Engineer: The target is the ATP-dependent Clp protease adapter protein ClpS from Planctomycetia, and the binder is a 64-residue minibinder.

Target sequence: MSSPAITLPKTRPEEQTDTRTKRQPPYAVILHNDDLSTMEFVVTVLRKVFGYTVEKCVQMMLEAHNQNRCVVWTGTMELAELKADQIISCGPDPDRADQGAEPLRVSVEPAA

Starting design: SNLTPPERIALIIALMRALYKQLRAMIRGTRASGEPNSPKSRRLIADYKKLIELLQEAIEEYRA

Co-folded model of the target and the binder:
């Protein structure tokens, strides 16, 4: 038997003041740099998980490559964790698996 | 928000120009130094060429 599906909403609309941290802050999915996977594979994963245009995925992949990290999605914590799991579930790049490629590295952080 | 088709094409062109610039810089850097291309450089060059191909295909789809 699964756990009850009903959970109180985690987020509520709140009035915004001078600080963004006082609102129900979104969570960010962070893609980290991966020098072993092909750049084409990273683009493919982003297109598959998020449904972005190819050019947006290329832009994000290049940002992760050049800046070591890229925020690829923001939203509720539950959805951010789901998106991160979807990225990991794409598995390692099959073209680099014989070289030890692992699933893309992602993290979920509060978007401050 | 969502980009219009002309804005998408403009972004694609900007990305391709950036990739071509980096590709040429890598090729000129190794040739100017006289050092052979490293395996890492060859992989990066191949990756950039593949990305350019993907972006070219996207332009054709948007203009169809």
């Amino acid at each position: 038997m699964s756990s009850p599906a009903i959970t109180l909403p985690k987020t509520r609309p709140e009035e915004q003041t001078d600080t963004r941290t006082k609102r129900q802050p979104p969570y960010a999915v962070i893609l980290h740099n991966d020098d072993l996977s092909t750049m084409e594979f990273v683009v493919t994963v982003l297109r598959k998980v998020f449904g972005y245009t190819v050019e947006k995925c290329v832009q994000m992949m290049l940002e992760a490559h050049n800046q070591n990290r890229c925020v690829v999605w923001t939203g509720t914590m539950e959805l951010a964790e789901l998106k991160a799991d979807q990225i990991i579930s794409c598995g390692p790049d099959p073209d680099r698996a014989d070289q030890g490629a692992e699933p893309l590295r992602v993290s979920v952080e509060p978007a401050a | 928000s969502n980009l219009t088709p002309p804005e998408r094409i403009a972004l694609i062109i900007a990305l391709m120009r950036a990739l071509y610039k980096q590709l040429r810089a890598m090729i000129r850097g190794t040739r100017a130094s006289g050092e052979p291309n490293s395996p890492k450089s060859r992989r990066l060059i191949a990756d950039y060429k593949k990305l350019i191909e993907l972006l070219q295909e996207a332009i054709e789809e948007y203009r169809a």

How does the binder sit?

Analyst: The structures are predictions, and every binding outcome is inferred from them rather than measured. Two binder helices lie across a largely helical face of ClpS. On helix 1, the binder's Leu11, Ile12 and Leu15 meet the target's Glu55. Leu15 also reaches target Val58 and Gln59, while Leu19 rests on target Leu62.

On helix 2, Asp47, Tyr48 and Leu51 gather around target Met39, with Leu51 extending to target Met61. Lys50 lies against target Glu40, Leu55 covers target Glu55 and Val58, and Tyr62 hydrogen-bonds to target Glu55. The binder's Arg43 hydrogen-bonds to the backbone of target Asp35 and Leu36, close to the positive charge of target Arg96.

Engineer: What does L15H do in helix 1?

Analyst: Its predicted effect is negative. Leucine lies against target Glu55, Val58 and Gln59, whereas histidine only grazes Glu55 and Gln59, and the binder's Leu11 loses its contact too. The polar ring seems to fit this arrangement less snugly. The starting sequence remains the working design.

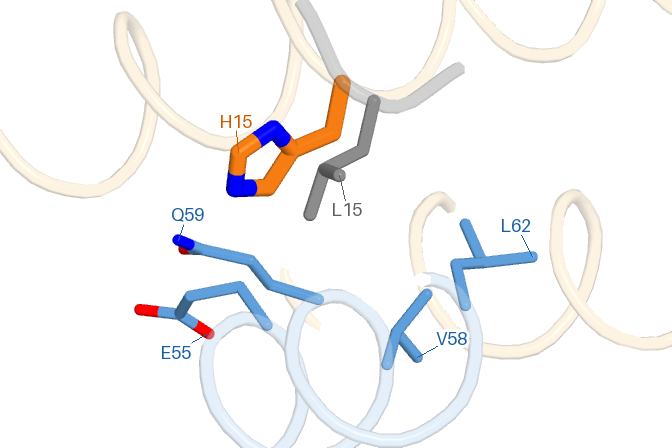
L15H beside target Glu55, Val58, Gln59 and Leu62, with the old side chain gray, the new one orange and target residues blue. The close-ups each come from a single predicted structure, whose polar contacts are dashed; some don't hold up in repeat predictions, and the text doesn't count them.

Engineer: And L54M, on helix 2?

Analyst: It is predicted to be tolerated, without a gain. Flexible methionine settles against target Glu40, Val43 and Val54, which leucine only skims. The binder's Arg43 loses its backbone hydrogen bonds, though, and the fuller contact brings no net benefit. Leu54 stays.

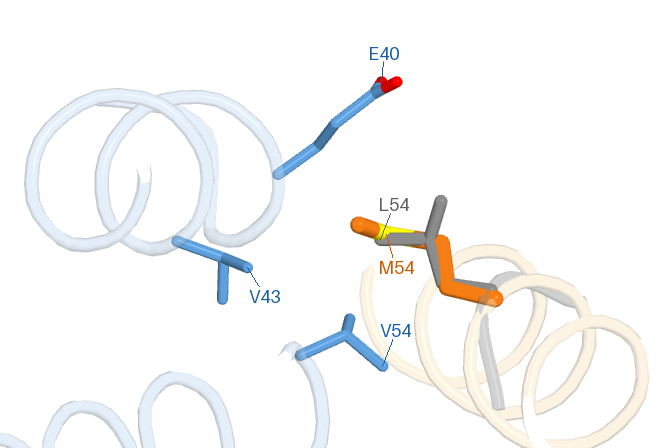
L54M with target Glu40, Val43 and Val54.

Engineer: How does L19E fare?

Analyst: It is predicted to be severely damaging. Leucine on helix 1 meets target Leu62, but glutamate finds no lasting partner. The binder's Leu11 contact and Arg43 backbone bonds also go. A carboxylate is costly to remove from water, which probably makes it a poor match for this hydrophobic surface.

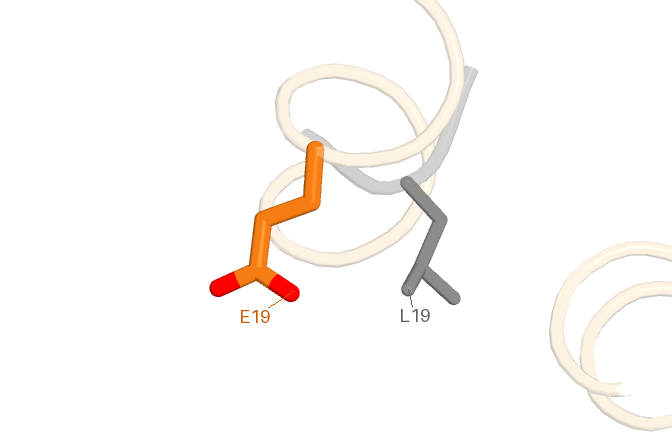
L19E with the old binder overlaid on the new pose and no target residue near enough to draw.

Engineer: What about Y62H, toward the end of helix 2?

Analyst: The predicted effect is neutral. Histidine keeps the hydrogen bond to target Glu55 but gives up tyrosine's broader contact with it, and the binder's Arg43 again loses its backbone bonds. Either polar ring appears adequate, so the working design is unchanged.

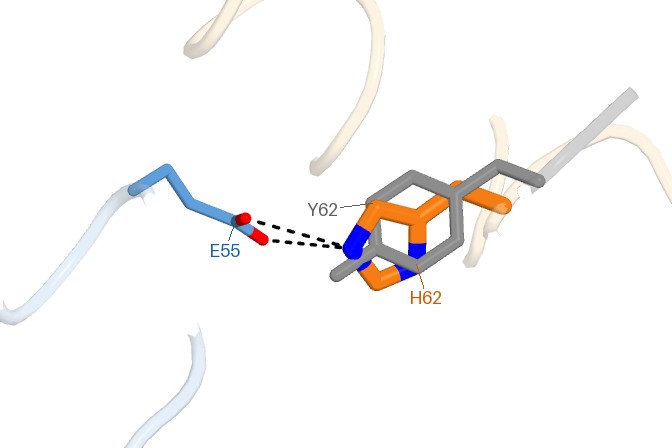
Y62H with target Glu55, the old binder overlaid on the new pose.

Engineer: What happens with L11E?

Analyst: This mutation is predicted to be tolerated, and it is not kept. Where leucine on helix 1 touches target Glu55, glutamate puts one negative charge near another. The binder's Leu55 and Tyr62 lose some contact as well. The contacts don't explain why this costs so little.

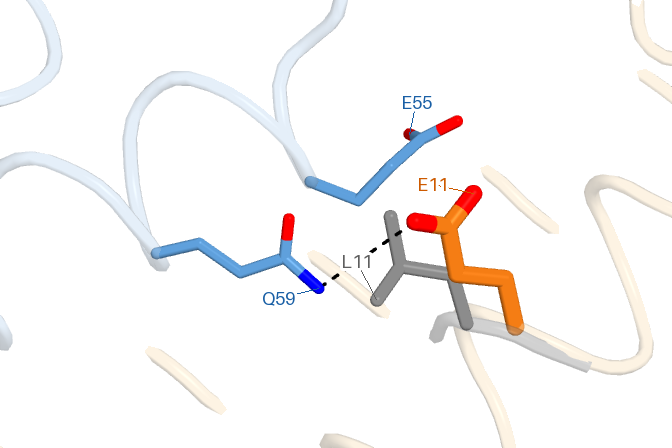
L11E with target Glu55 and Gln59.

Engineer: And L11H at the same position?

Analyst: Its predicted effect is neutral too. Histidine retains the contact with target Glu55 and adds a hydrogen bond to target Gln59, while the binder's Tyr62 lets go of Glu55. Position 11 seems undemanding, accepting hydrophobic, acidic and polar side chains. Leu11 stays.

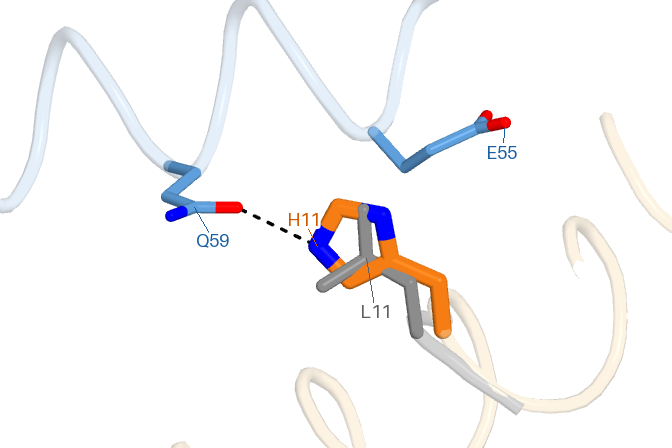
L11H with target Glu55 and Gln59.

Engineer: How does L54Y turn out?

Analyst: The predicted effect is strongly negative. Tyrosine presses against target Glu40 and Val43, which leucine only brushes, and hydrogen-bonds to target Arg47. Meanwhile target Val58 exchanges contact with the binder's Leu55 for Leu51. Since methionine is accepted here, the bulky, rigid ring may be unsettling helix 2 despite its new bond.

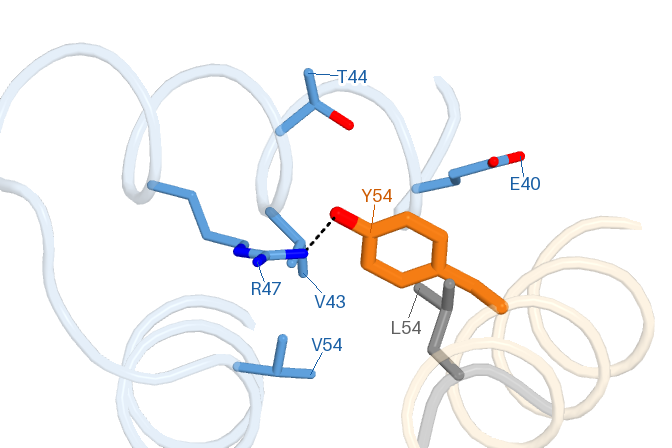
L54Y with target Glu40, Val43, Thr44, Arg47 and Val54.

Engineer: What does I12G do?

Analyst: It is predicted to be advantageous, and becomes the working design. Isoleucine lies against target Glu55, while glycine hardly reaches it. Contacts shift along helix 1: Leu11 leaves Glu55, Met16 meets it, and Leu19 moves from target Leu62 to Glu55 and Val58. Glycine usually destabilizes a helix, but removing the branched side chain may let this one settle better against ClpS.

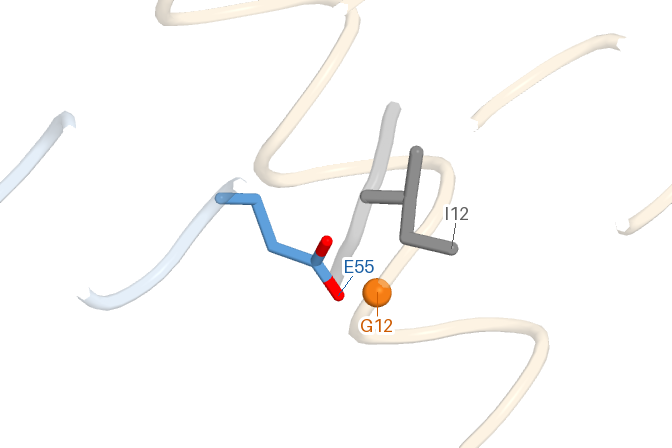
I12G with target Glu55, the old binder overlaid on the new pose.

Engineer: With Gly12 in place, what about L19W?

Analyst: It is predicted to be highly damaging. Tryptophan keeps leucine's contacts with target Glu55, Val58 and Gln59 and adds Leu62. However, the binder's Leu15, Leu23 and Leu51 lose target Gln59, Leu62 and Val58, respectively. The large ring probably displaces its neighbours. Taken with the glutamate result, this suggests a site for a medium-sized hydrophobic residue.

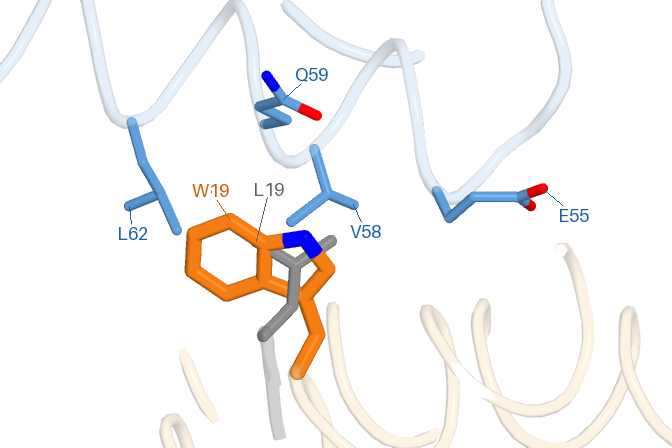
L19W with target Glu55, Val58, Gln59 and Leu62.

Engineer: How does L15H behave in this background?

Analyst: Here the predicted effect is neutral. Histidine preserves leucine's contacts with target Glu55 and Gln59 and hydrogen-bonds to the latter. With Gly12 present, the binder's Leu15 no longer covers hydrophobic target Val58, which may be why a polar ring is now acceptable. Leu15 is retained.

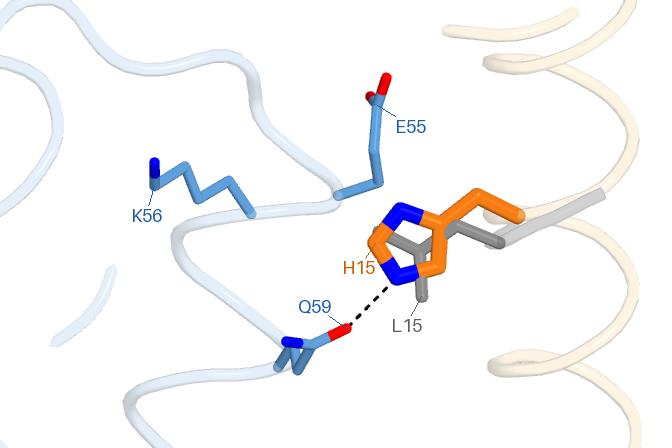
L15H with target Glu55, Lys56 and Gln59.

Engineer: And L44F, on helix 2?

Analyst: The prediction is that it is tolerated, but no better. Leucine just skims target Met39 and His65, whereas phenylalanine rests against target Asp35 and His65, and the binder's Lys40 gains a salt bridge to Asp35. The binder's Arg43 and Asp47 lose hydrogen bonds to the target backbone, perhaps cancelling those gains. Leu44 stays.

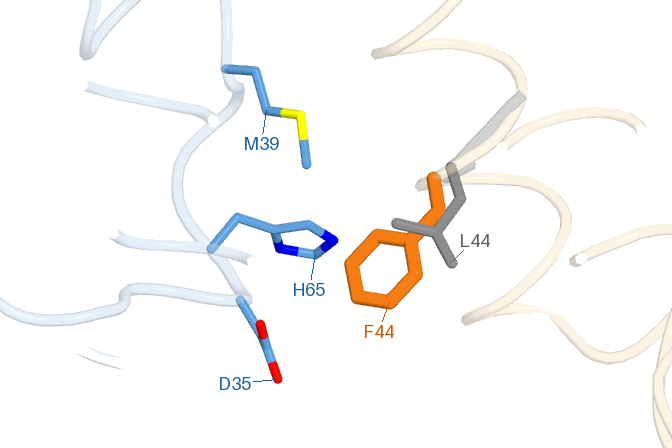
L44F with target Asp35, Met39 and His65.

Engineer: What comes of L55N?

Analyst: A large negative effect is predicted. The binder's Leu55 covers target Glu55 and Val58, but asparagine holds on to neither. The binder shifts, and Leu15, Met16 and Leu19 on helix 1 lose contacts. A short, polar side chain apparently cannot replace a hydrophobic support on which both helices depend.

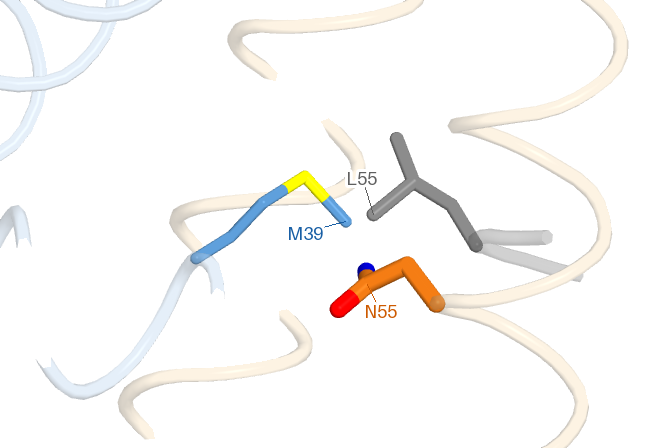
L55N with target Met39, the old binder overlaid on the new pose.

Engineer: What about N2L, in the binder's N-terminal loop?

Analyst: Its predicted effect is neutral. Neither asparagine nor leucine makes a persistent contact with ClpS, so the added hydrophobic surface has no evident use. The working design keeps Asn2.

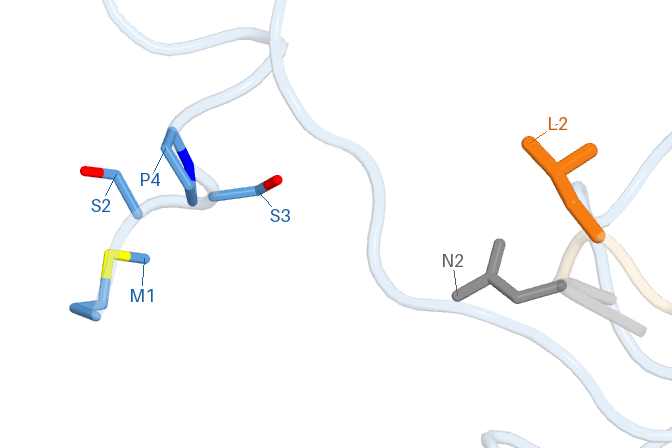
N2L with target Met1, Ser2, Ser3 and Pro4.

Engineer: How does M16H fare on helix 1?

Analyst: It is predicted to be damaging. Methionine touches target Glu55, while histidine has no stable partner, and the binder moves. Its Arg8 gains contact with target Thr53 and a salt bridge to Glu55, but its Leu19 loses target Glu55, Val58 and Gln59. The stiff ring may not fit, and the salt bridge seems a poor trade for Leu19's placement.

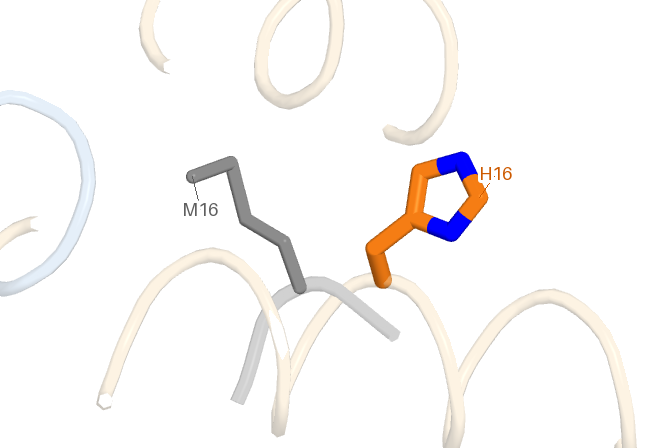
M16H with the old binder overlaid on the new pose and no target residue within drawing range.

Engineer: And N2H?

Analyst: This is predicted to be tolerated, with no advantage. Like asparagine, histidine forms no lasting contact with the target. The binder's loop position appears indifferent to these substitutions, and Asn2 remains.

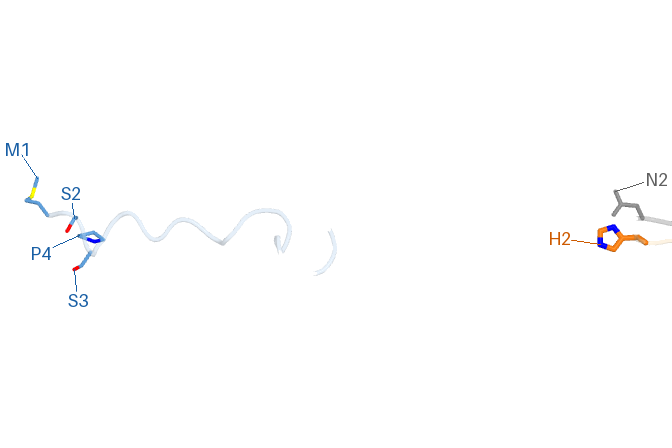
N2H with target Met1, Ser2, Ser3 and Pro4.

Engineer: What does R43Q do on helix 2?

Analyst: The predicted effect is neutral. Arginine hydrogen-bonds to the backbone of target Asp35 and Leu36 but sits near positively charged target Arg96. Glutamine gives up those bonds and lies against Arg96 without the repulsion. The two changes may offset each other, and Arg43 stays.

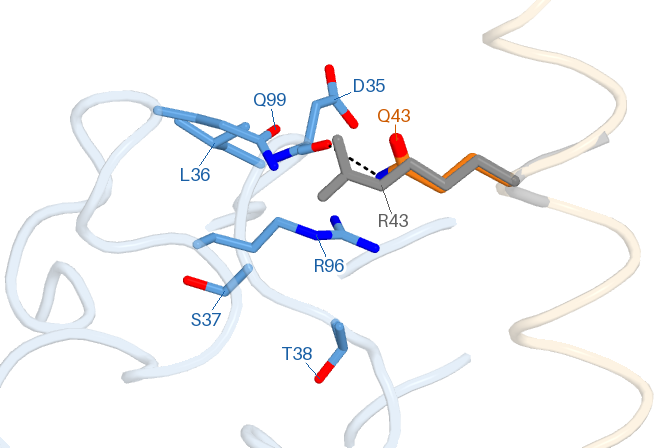
R43Q with target Asp35, Leu36, Ser37, Thr38, Arg96 and Gln99.

Engineer: What about Y48R, further along that helix?

Analyst: It is predicted to be very damaging. Arginine still touches target Met39, as tyrosine does, but the binder's Asp47 loses its hydrogen bond to the Met39 backbone. The binder's Lys50 and Leu15 also lose target Glu40 and Gln59, although its Leu54 gains target Val54. A flexible, charged side chain probably supports this region less well than an aromatic ring against methionine.

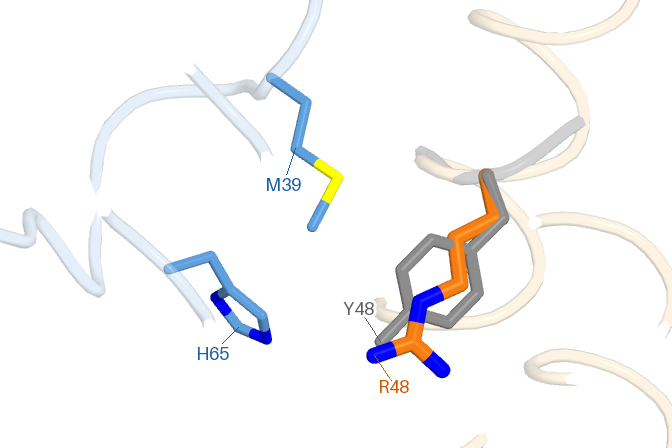
Y48R with target Met39 and His65.

Engineer: How does M16A turn out?

Analyst: The predicted effect is positive, so it joins I12G in the working design. Methionine lies against target Glu55, and alanine only brushes it, with no other contact changes to explain the gain. Alanine favors helices and takes little room. Given the histidine result, leaving space beside Glu55 may matter more than touching it.

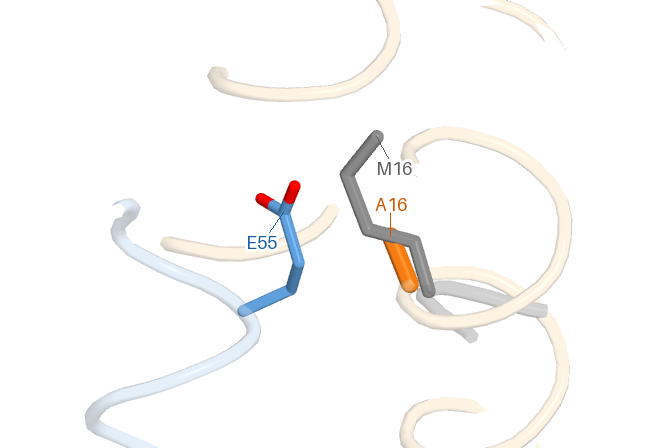
M16A with target Glu55.

Engineer: And L15I on that design?

Analyst: It is predicted to be tolerated, with no improvement. Isoleucine keeps leucine's contact with target Glu55 and drops the one with target Gln59, which appears dispensable here. Leu15 stays.

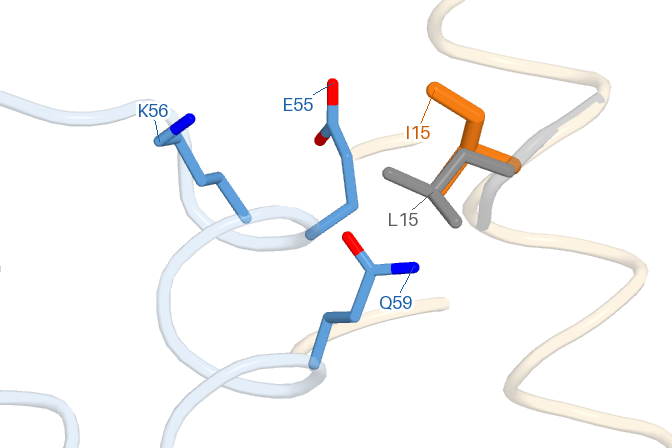
L15I with target Glu55, Lys56 and Gln59.

Engineer: Which design is best overall?

Analyst: The one carrying I12G+M16A, predicted to be much better than the start, with a confidently modelled interface.

Final design: SNLTPPERIALGIALARALYKQLRAMIRGTRASGEPNSPKSRRLIADYKKLIELLQEAIEEYRA

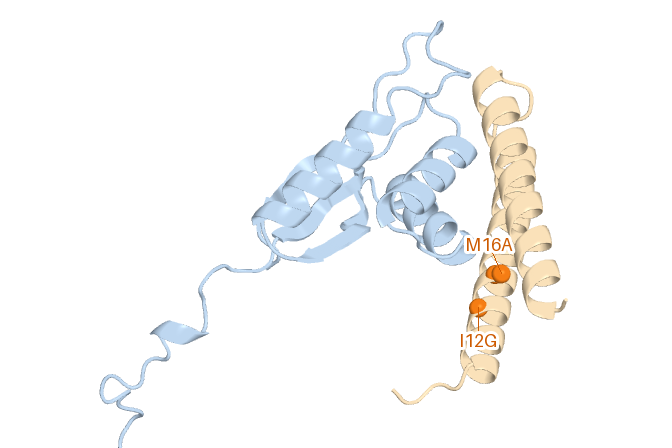
The whole final complex, with the target pale blue, the binder pale orange and the positions changed from the start as orange spheres.

Engineer: So what does this target want from a binder?

Analyst: The predictions favor medium-sized hydrophobic side chains over target Val58 and neighbouring Glu55, supplied by the binder's Leu19 and Leu55. They also favor tyrosine at binder position 48, which in the final model lies against target Met39 and hydrogen-bonds to target His65. Small residues at binder positions 12 and 16 come out ahead, probably by giving helix 1 room beside Glu55.

Other contacts complete the modelled interface, though no mutation tests them directly. The binder's Leu51 spans target Met39, Val58 and Met61, its Leu23 and Met26 cover target Leu62, and its Asp47 bonds to the Met39 backbone. Its Lys50 and Ala58 meet target Glu40 and Val54.

Binder positions 2, 11, 43 and 44 accept the substitutions tried, as does 15 once Gly12 is present. At 62, tyrosine or histidine can hydrogen-bond to target Glu55. The predictions disfavor glutamate or tryptophan at binder position 19, asparagine at 55, arginine at 48, tyrosine at 54 and histidine at 16. They favor keeping the hydrophobic contacts well seated over adding a hydrogen bond or salt bridge that disturbs them.